# Side-chain replacements in a minibinder for a DUF6504 protein

The target is a DUF6504 domain-containing protein from an Armatimonadota bacterium.

Target sequence: MIDRGIQVILNSRHSPVAFEWQGRMRRVKEVQECWRLAGAWWDGAGERTFFRVLTTHGGIYELCFDHAKSAWTLSRVTD

Starting binder: SELELYKLESEIRRLAKKLMKMIKSGASSSELNKEMRKIKRLIKNFRRLSNKVKSSSFYLYLDASYQSFQRGYKELEKKIKRLNQ

Structure prediction before any mutation:
Amino acid sequence: MIDRGIQVILNSRHSPVAFEWQGRMRRVKEVQECWRLAGAWWDGAGERTFFRVLTTHGGIYELCFDHAKSAWTLSRVTD
Amino acid sequence: SELELYKLESEIRRLAKKLMKMIKSGASSSELNKEMRKIKRLIKNFRRLSNKVKSSSFYLYLDASYQSFQRGYKELEKKIKRLNQ
């Protein structure tokens, strides 16, 4: 499990299209899955949205958006 | 439209925050259930509109939102039932 802050580039519909990891920009080929974990979405605390993405180079990554912090982290890498 | 979906999400969150304030202030079970029905209707409308979206990645995001709303709705129901005991 990796939980490090990252830079993510979104399209106009808030879907990731690229992200920076290990000094390299990784391009998203496909969003395979999206899910949301929320402890208390009615007050916004603890709400996070996860995207499982396939990159153009074949890696699979889980990107996490923390709604309270407005920040992205990389939560998992599957090469 | 995409704008209408974002408005529905915002309204669902607003009503849920209102409901939590009503719980803390001791609102009656009848008042709480009335607000819960409003939230349920908005979640149904959110799902209906999200099913019309053509973009697969945007639909995945909207489906994730819907599933989260449904889970949260059930948790709110449990909270209200405990208050009525």

None of these binders has been made or assayed, so every structure and binding effect is a prediction.

Trial 1. Ser68Met changes a residue in the binder's third helix that rests against target Arg36 and hydrogen-bonds through its backbone to target Trp41. Predicted binding is far better than for the starting design, and this variant becomes the parent. Methionine keeps both interactions and adds packing against target Ala38, Trp41 and Glu47, while binder Ala64 gains contact with Arg36. The long, flexible, nonpolar side chain probably fills space that serine leaves empty.

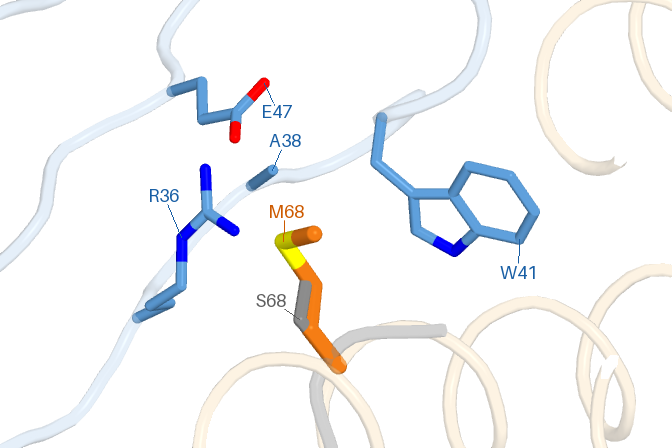
Ser68Met beside target Arg36, Ala38, Trp41 and Glu47, with the old side chain gray, the new one orange and target residues blue. Here and below, any dashes link polar atoms that lie close in one sampled model; some don't hold up in repeat predictions, and the text doesn't count them.

Trial 2. Leu60Arg + Met68Tyr + Leu76Tyr replaces the new methionine and two leucines, which touch target Val31 and Trp42 respectively. The mutant should bind far less avidly than the parent. No reliable bound structure emerges. Added charge or bulk may disrupt these nonpolar contacts, but no single replacement can be blamed.

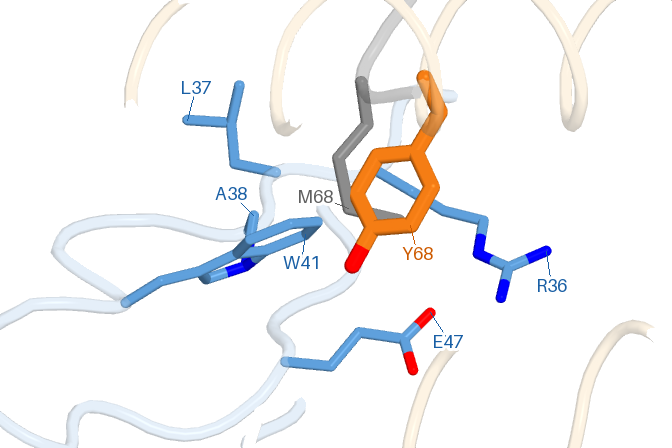
Met68Tyr with target Arg36, Leu37, Ala38, Trp41 and Glu47.

Trial 3. Phe69Lys replaces a third-helix ring that lies against target Trp41. The result is predicted to be a much looser binder than the parent. Its placement on the target is uncertain, but the likely cost is trading a broad aromatic surface for a charge beside the tryptophan.

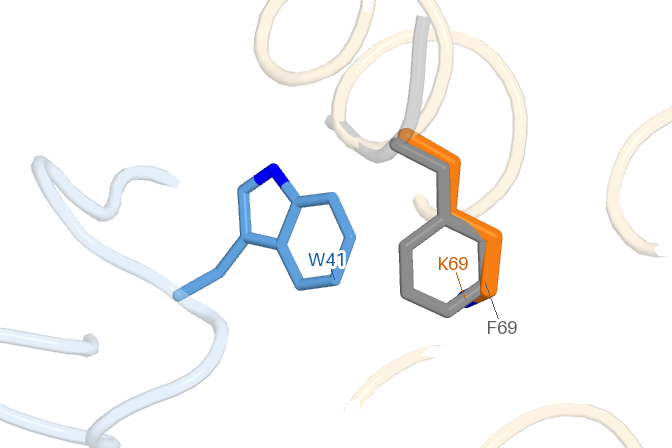
Phe69Lys near target Trp41, with the variant overlaid on the parent's pose.

Trial 4. Glu2Asp + Ser57Ala alters a first-helix salt bridge to target Arg13 and a third-helix contact with target Val31. Better binding is likely, and the pair enters the parent. Both interactions persist, so the contacts do not explain the gain. Alanine favors helices and may suit valine better than serine does, though its contribution is not isolated.

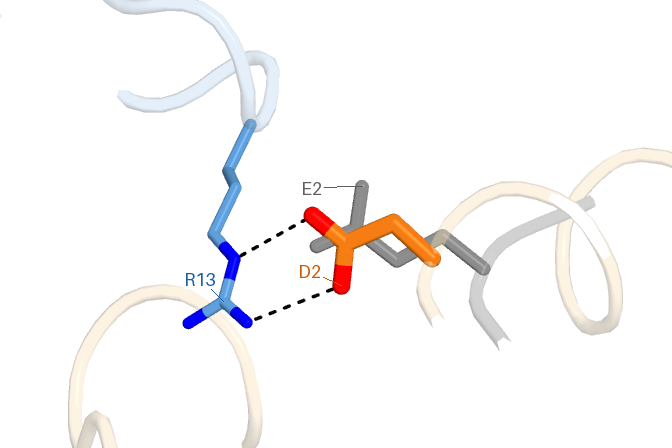
Glu2Asp beside target Arg13.

Trial 5. Asp2Pro + Lys17Asp changes the binder's salt-bridge partner for target Arg13 and a first-helix lysine that grazes target Trp42. Together they sharply reduce predicted binding. Pro2 only brushes Arg13, Asp17 remains marginal at Trp42, and binder Arg71 loses its hydrogen bond to the backbone of target Arg36. The missing salt bridge may matter, as may placing an acid near target Asp43.

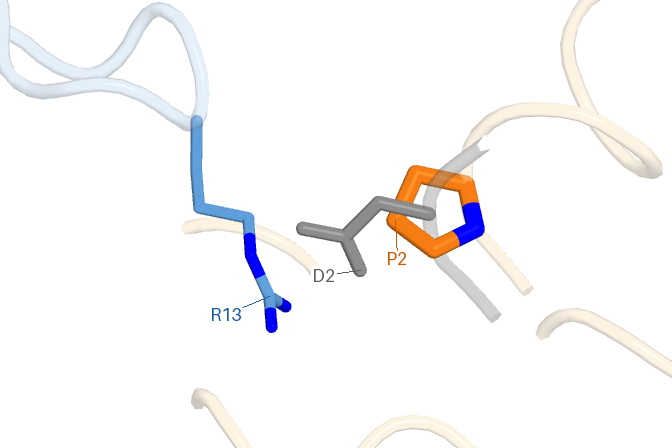
Asp2Pro beside target Arg13.

Trial 6. Ser30Lys + Ser55Asp + Ser65Thr replaces three serines: one in the second helix without lasting target contact, one in a loop skimming target Arg13, and one in the third helix hydrogen-bonded to target Arg36. Computed affinity increases, and all three are carried forward. Their contacts stay the same, while binder Tyr6 loses touch with target His14. Asp55 may attract the nearby arginine, but the source of the gain is unclear.

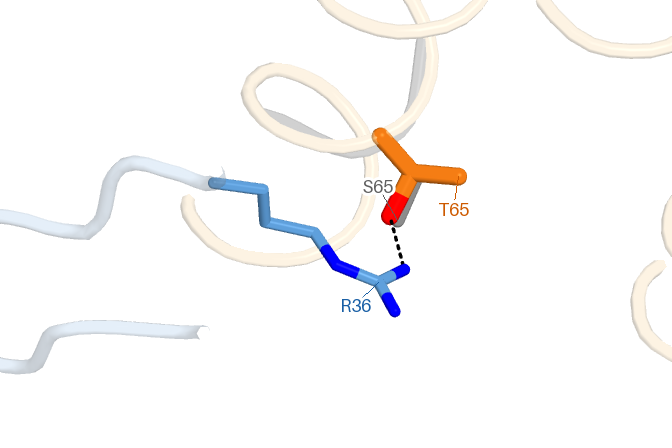
Ser65Thr beside target Arg36.

Trial 7. Ile43Met + Ser56Lys + Ile80Val changes positions in the second and third helices that make no persistent contact with the target. Predicted binding is about equivalent, so the parent stays. Lys56 forms a salt bridge with target Glu30, while the other two remain out of contact. An exposed ion pair may gain little over the same charges surrounded by water.

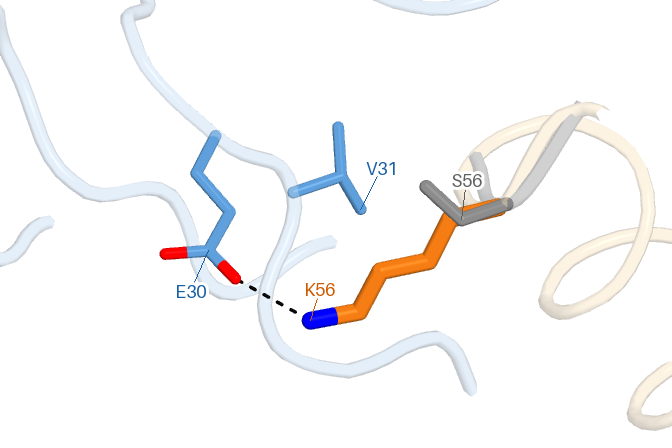
Ser56Lys near target Glu30 and Val31.

Trial 8. Leu60Glu replaces the third-helix leucine resting on target Val31. This mutant should bind much less avidly than the parent. Glutamate only skims the target strand from Val31 to Cys34. It probably gives up useful nonpolar packing, and its charge may be unwelcome near target Glu33.

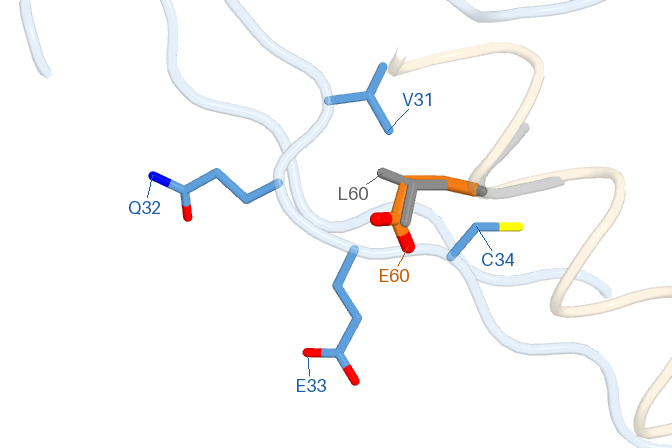
Leu60Glu along target Val31, Gln32, Glu33 and Cys34.

Trial 9. Glu9Asp shortens a first-helix acid that forms a salt bridge with target Arg36. The modelled binder is about as tight as the parent, which is retained. Aspartate makes no lasting contact, and binder Arg13 stops packing against target Trp42. Neither interaction appears essential.

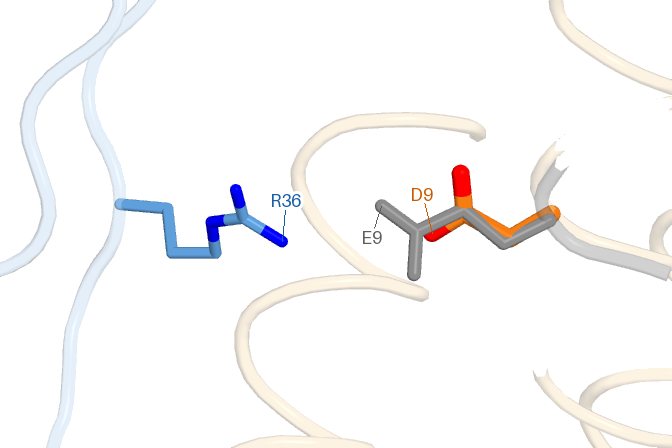
Glu9Asp near target Arg36.

Trial 10. Ile43Met + Asn51Lys changes two second-helix residues that do not engage the target. Binding is likely unchanged, and neither is kept. The new side chains also stay clear of the target, which probably explains the lack of effect.

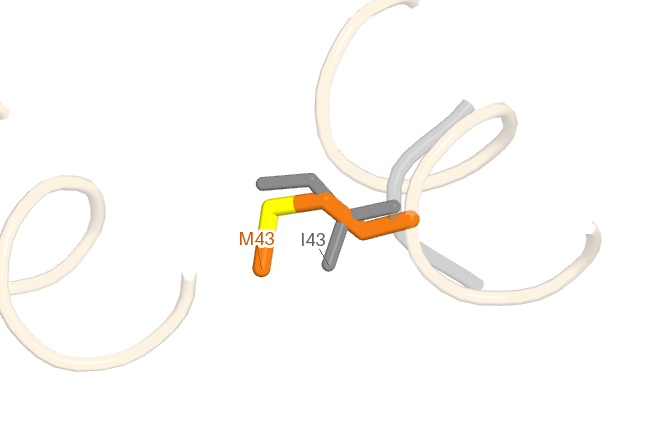
Ile43Met, with no target residue close enough to show.

Trial 11. Asp2Glu + Ile12Leu + Gly72Ala changes the acid paired with target Arg13, a first-helix residue set against target Trp41, and a third-helix glycine grazing Trp41 and Trp42. The combination reduces predicted binding. Glu2 keeps the salt bridge, Ala72 meets Trp41 and binder Lys17 meets Trp42, but Leu12 hardly reaches Trp41. Binder Met68 also loses its backbone hydrogen bond to Trp41, and binder Arg13 its packing against Trp42. The fit around the tryptophans seems disturbed, although the responsible replacement is unknown.

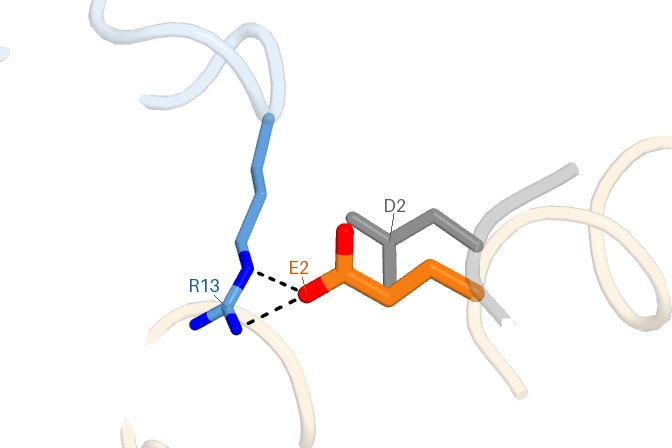
Asp2Glu beside target Arg13.

Trial 12. Ile12Tyr + Met68Lys replaces two binder residues that both touch target Trp41. Computed affinity decreases greatly, and the complex cannot be modelled with confidence. Tyrosine may crowd the tryptophan, and lysine would bring a positive charge close to target Arg36. Either could account for the loss.

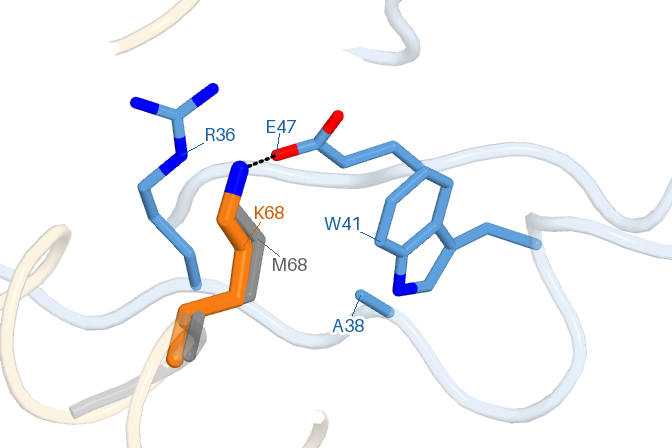
Met68Lys among target Arg36, Ala38, Trp41 and Glu47.

Trial 13. Ser56Lys alone replaces a serine at the start of the third helix that has no sustained target contact. Predicted binding is roughly equivalent, leaving the parent in place. The salt bridge to target Glu30 reappears, while binder Arg13 loses its packing against target Trp42. As in trial 7, the extra ion pair brings no evident net benefit.

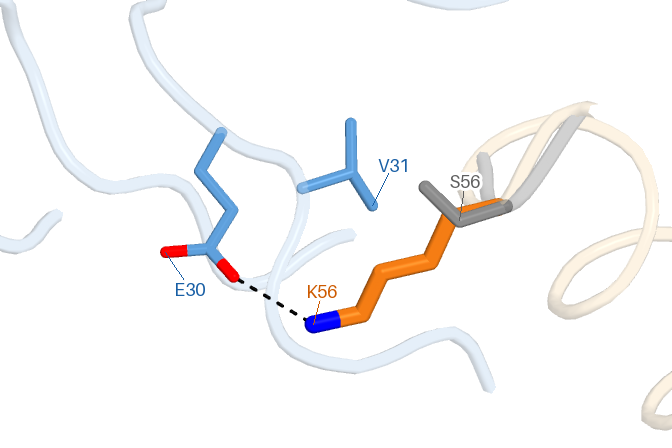
Ser56Lys beside target Glu30 and Val31.

Trial 14. Asn45Arg + Leu83Ala changes a second-helix residue and one near the binder's C-terminus, neither in regular contact with the target. The mutant should bind about as well as the parent and is not adopted. Both positions remain outside the interface, where changes in size and charge seem tolerated.

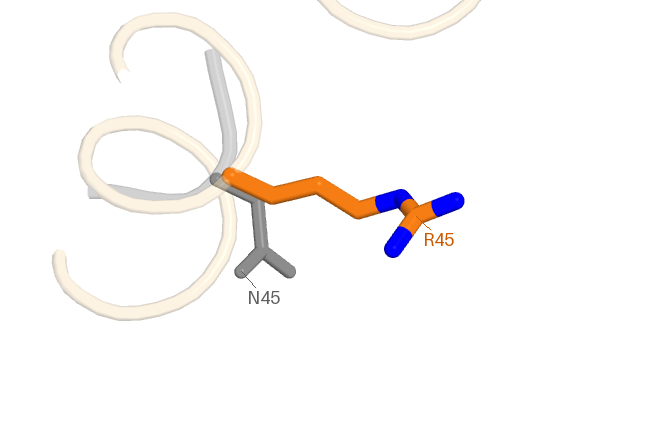
Asn45Arg, with no target residue near enough to draw.

Trial 15. Lys17Arg replaces the first-helix lysine that lightly touches target Trp42 and Asp43. The result is predicted to be about as tight a binder as the parent, which stays. Arginine lies against Trp42 and hydrogen-bonds to its backbone. Ordering a long, flexible side chain may cost about what these contacts return.

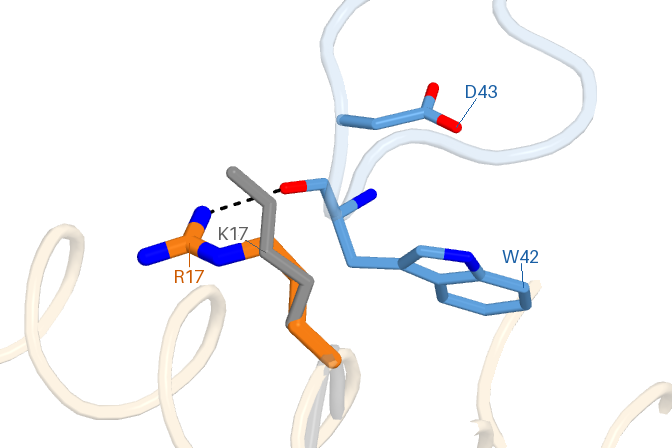
Lys17Arg beside target Trp42 and Asp43.

Trial 16. Lys17Arg + Lys21Arg + Ser56Lys combines the replacements of trials 13 and 15 with one at a first-helix position lacking stable target contact. Binding is again likely unchanged, and none is kept. Arg17 engages target Trp42 and Lys56 pairs with target Glu30, while Arg21 finds no partner. Even together, these peripheral contacts appear to add little.

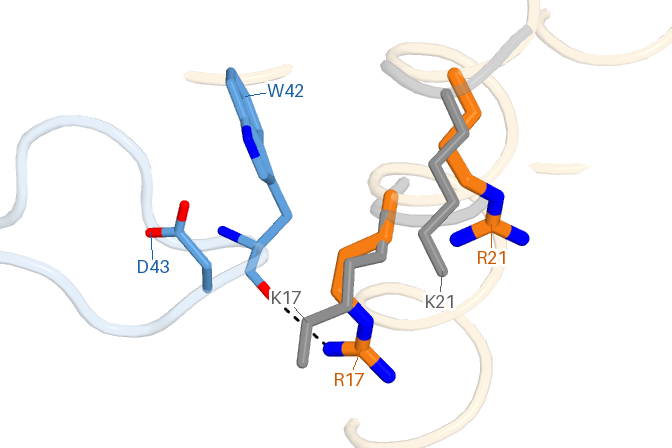
Lys17Arg + Lys21Arg near target Trp42 and Asp43.

The best design overall comes from trial 6 and carries Glu2Asp + Ser30Lys + Ser55Asp + Ser57Ala + Ser65Thr + Ser68Met. It has a confidently modelled interface and is predicted to bind far better than the starting design.

Final binder: SDLELYKLESEIRRLAKKLMKMIKSGASSKELNKEMRKIKRLIKNFRRLSNKVKDSAFYLYLDATYQMFQRGYKELEKKIKRLNQ

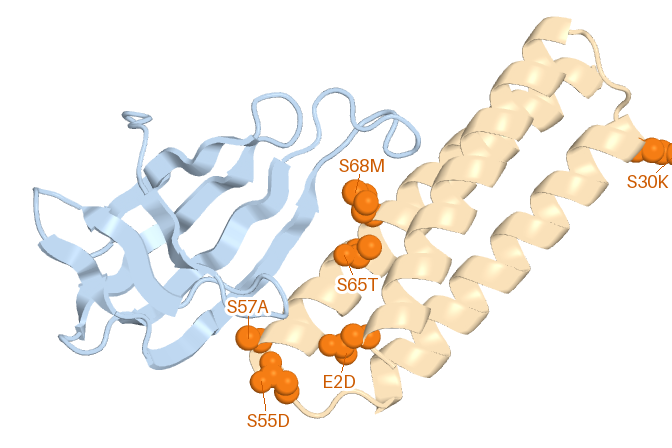
The final complex, with the target pale blue, the binder pale orange and side chains that differ from the start as orange spheres.

The predictions favor a binder whose first and third helices cover the target's Trp41 and Trp42 and the strand from Val31 to Arg36. The clearest preferences, each shown by a single replacement, are flexible, nonpolar methionine at binder position 68, aromatic phenylalanine at 69 and hydrophobic leucine at 60. Binder Ile12, Ala16, Met20 and Leu76 add nonpolar cover for the tryptophans, and Tyr61 touches target Cys34, Arg36, Thr49 and Phe51, though none is tested alone.

Around this core, the favored design has an acid at position 2 facing target Arg13, small alanine at 57, and hydrogen bonds from Tyr61, Thr65 and Arg71 to target Arg36. Binder Arg13 pairs with target Glu47. These features describe the best model, but their individual worth is unresolved.

The predictions argue against lysine at 69 and glutamate at 60, and more tentatively against added charge or bulk at 12, 68 and 76, or losing the acid at 2. Extra polar contacts from 17 and 56 bring no clear gain, and the salt bridge from 9 appears dispensable. Above all, the models favor well-fitted nonpolar packing around target Trp41 and Val31.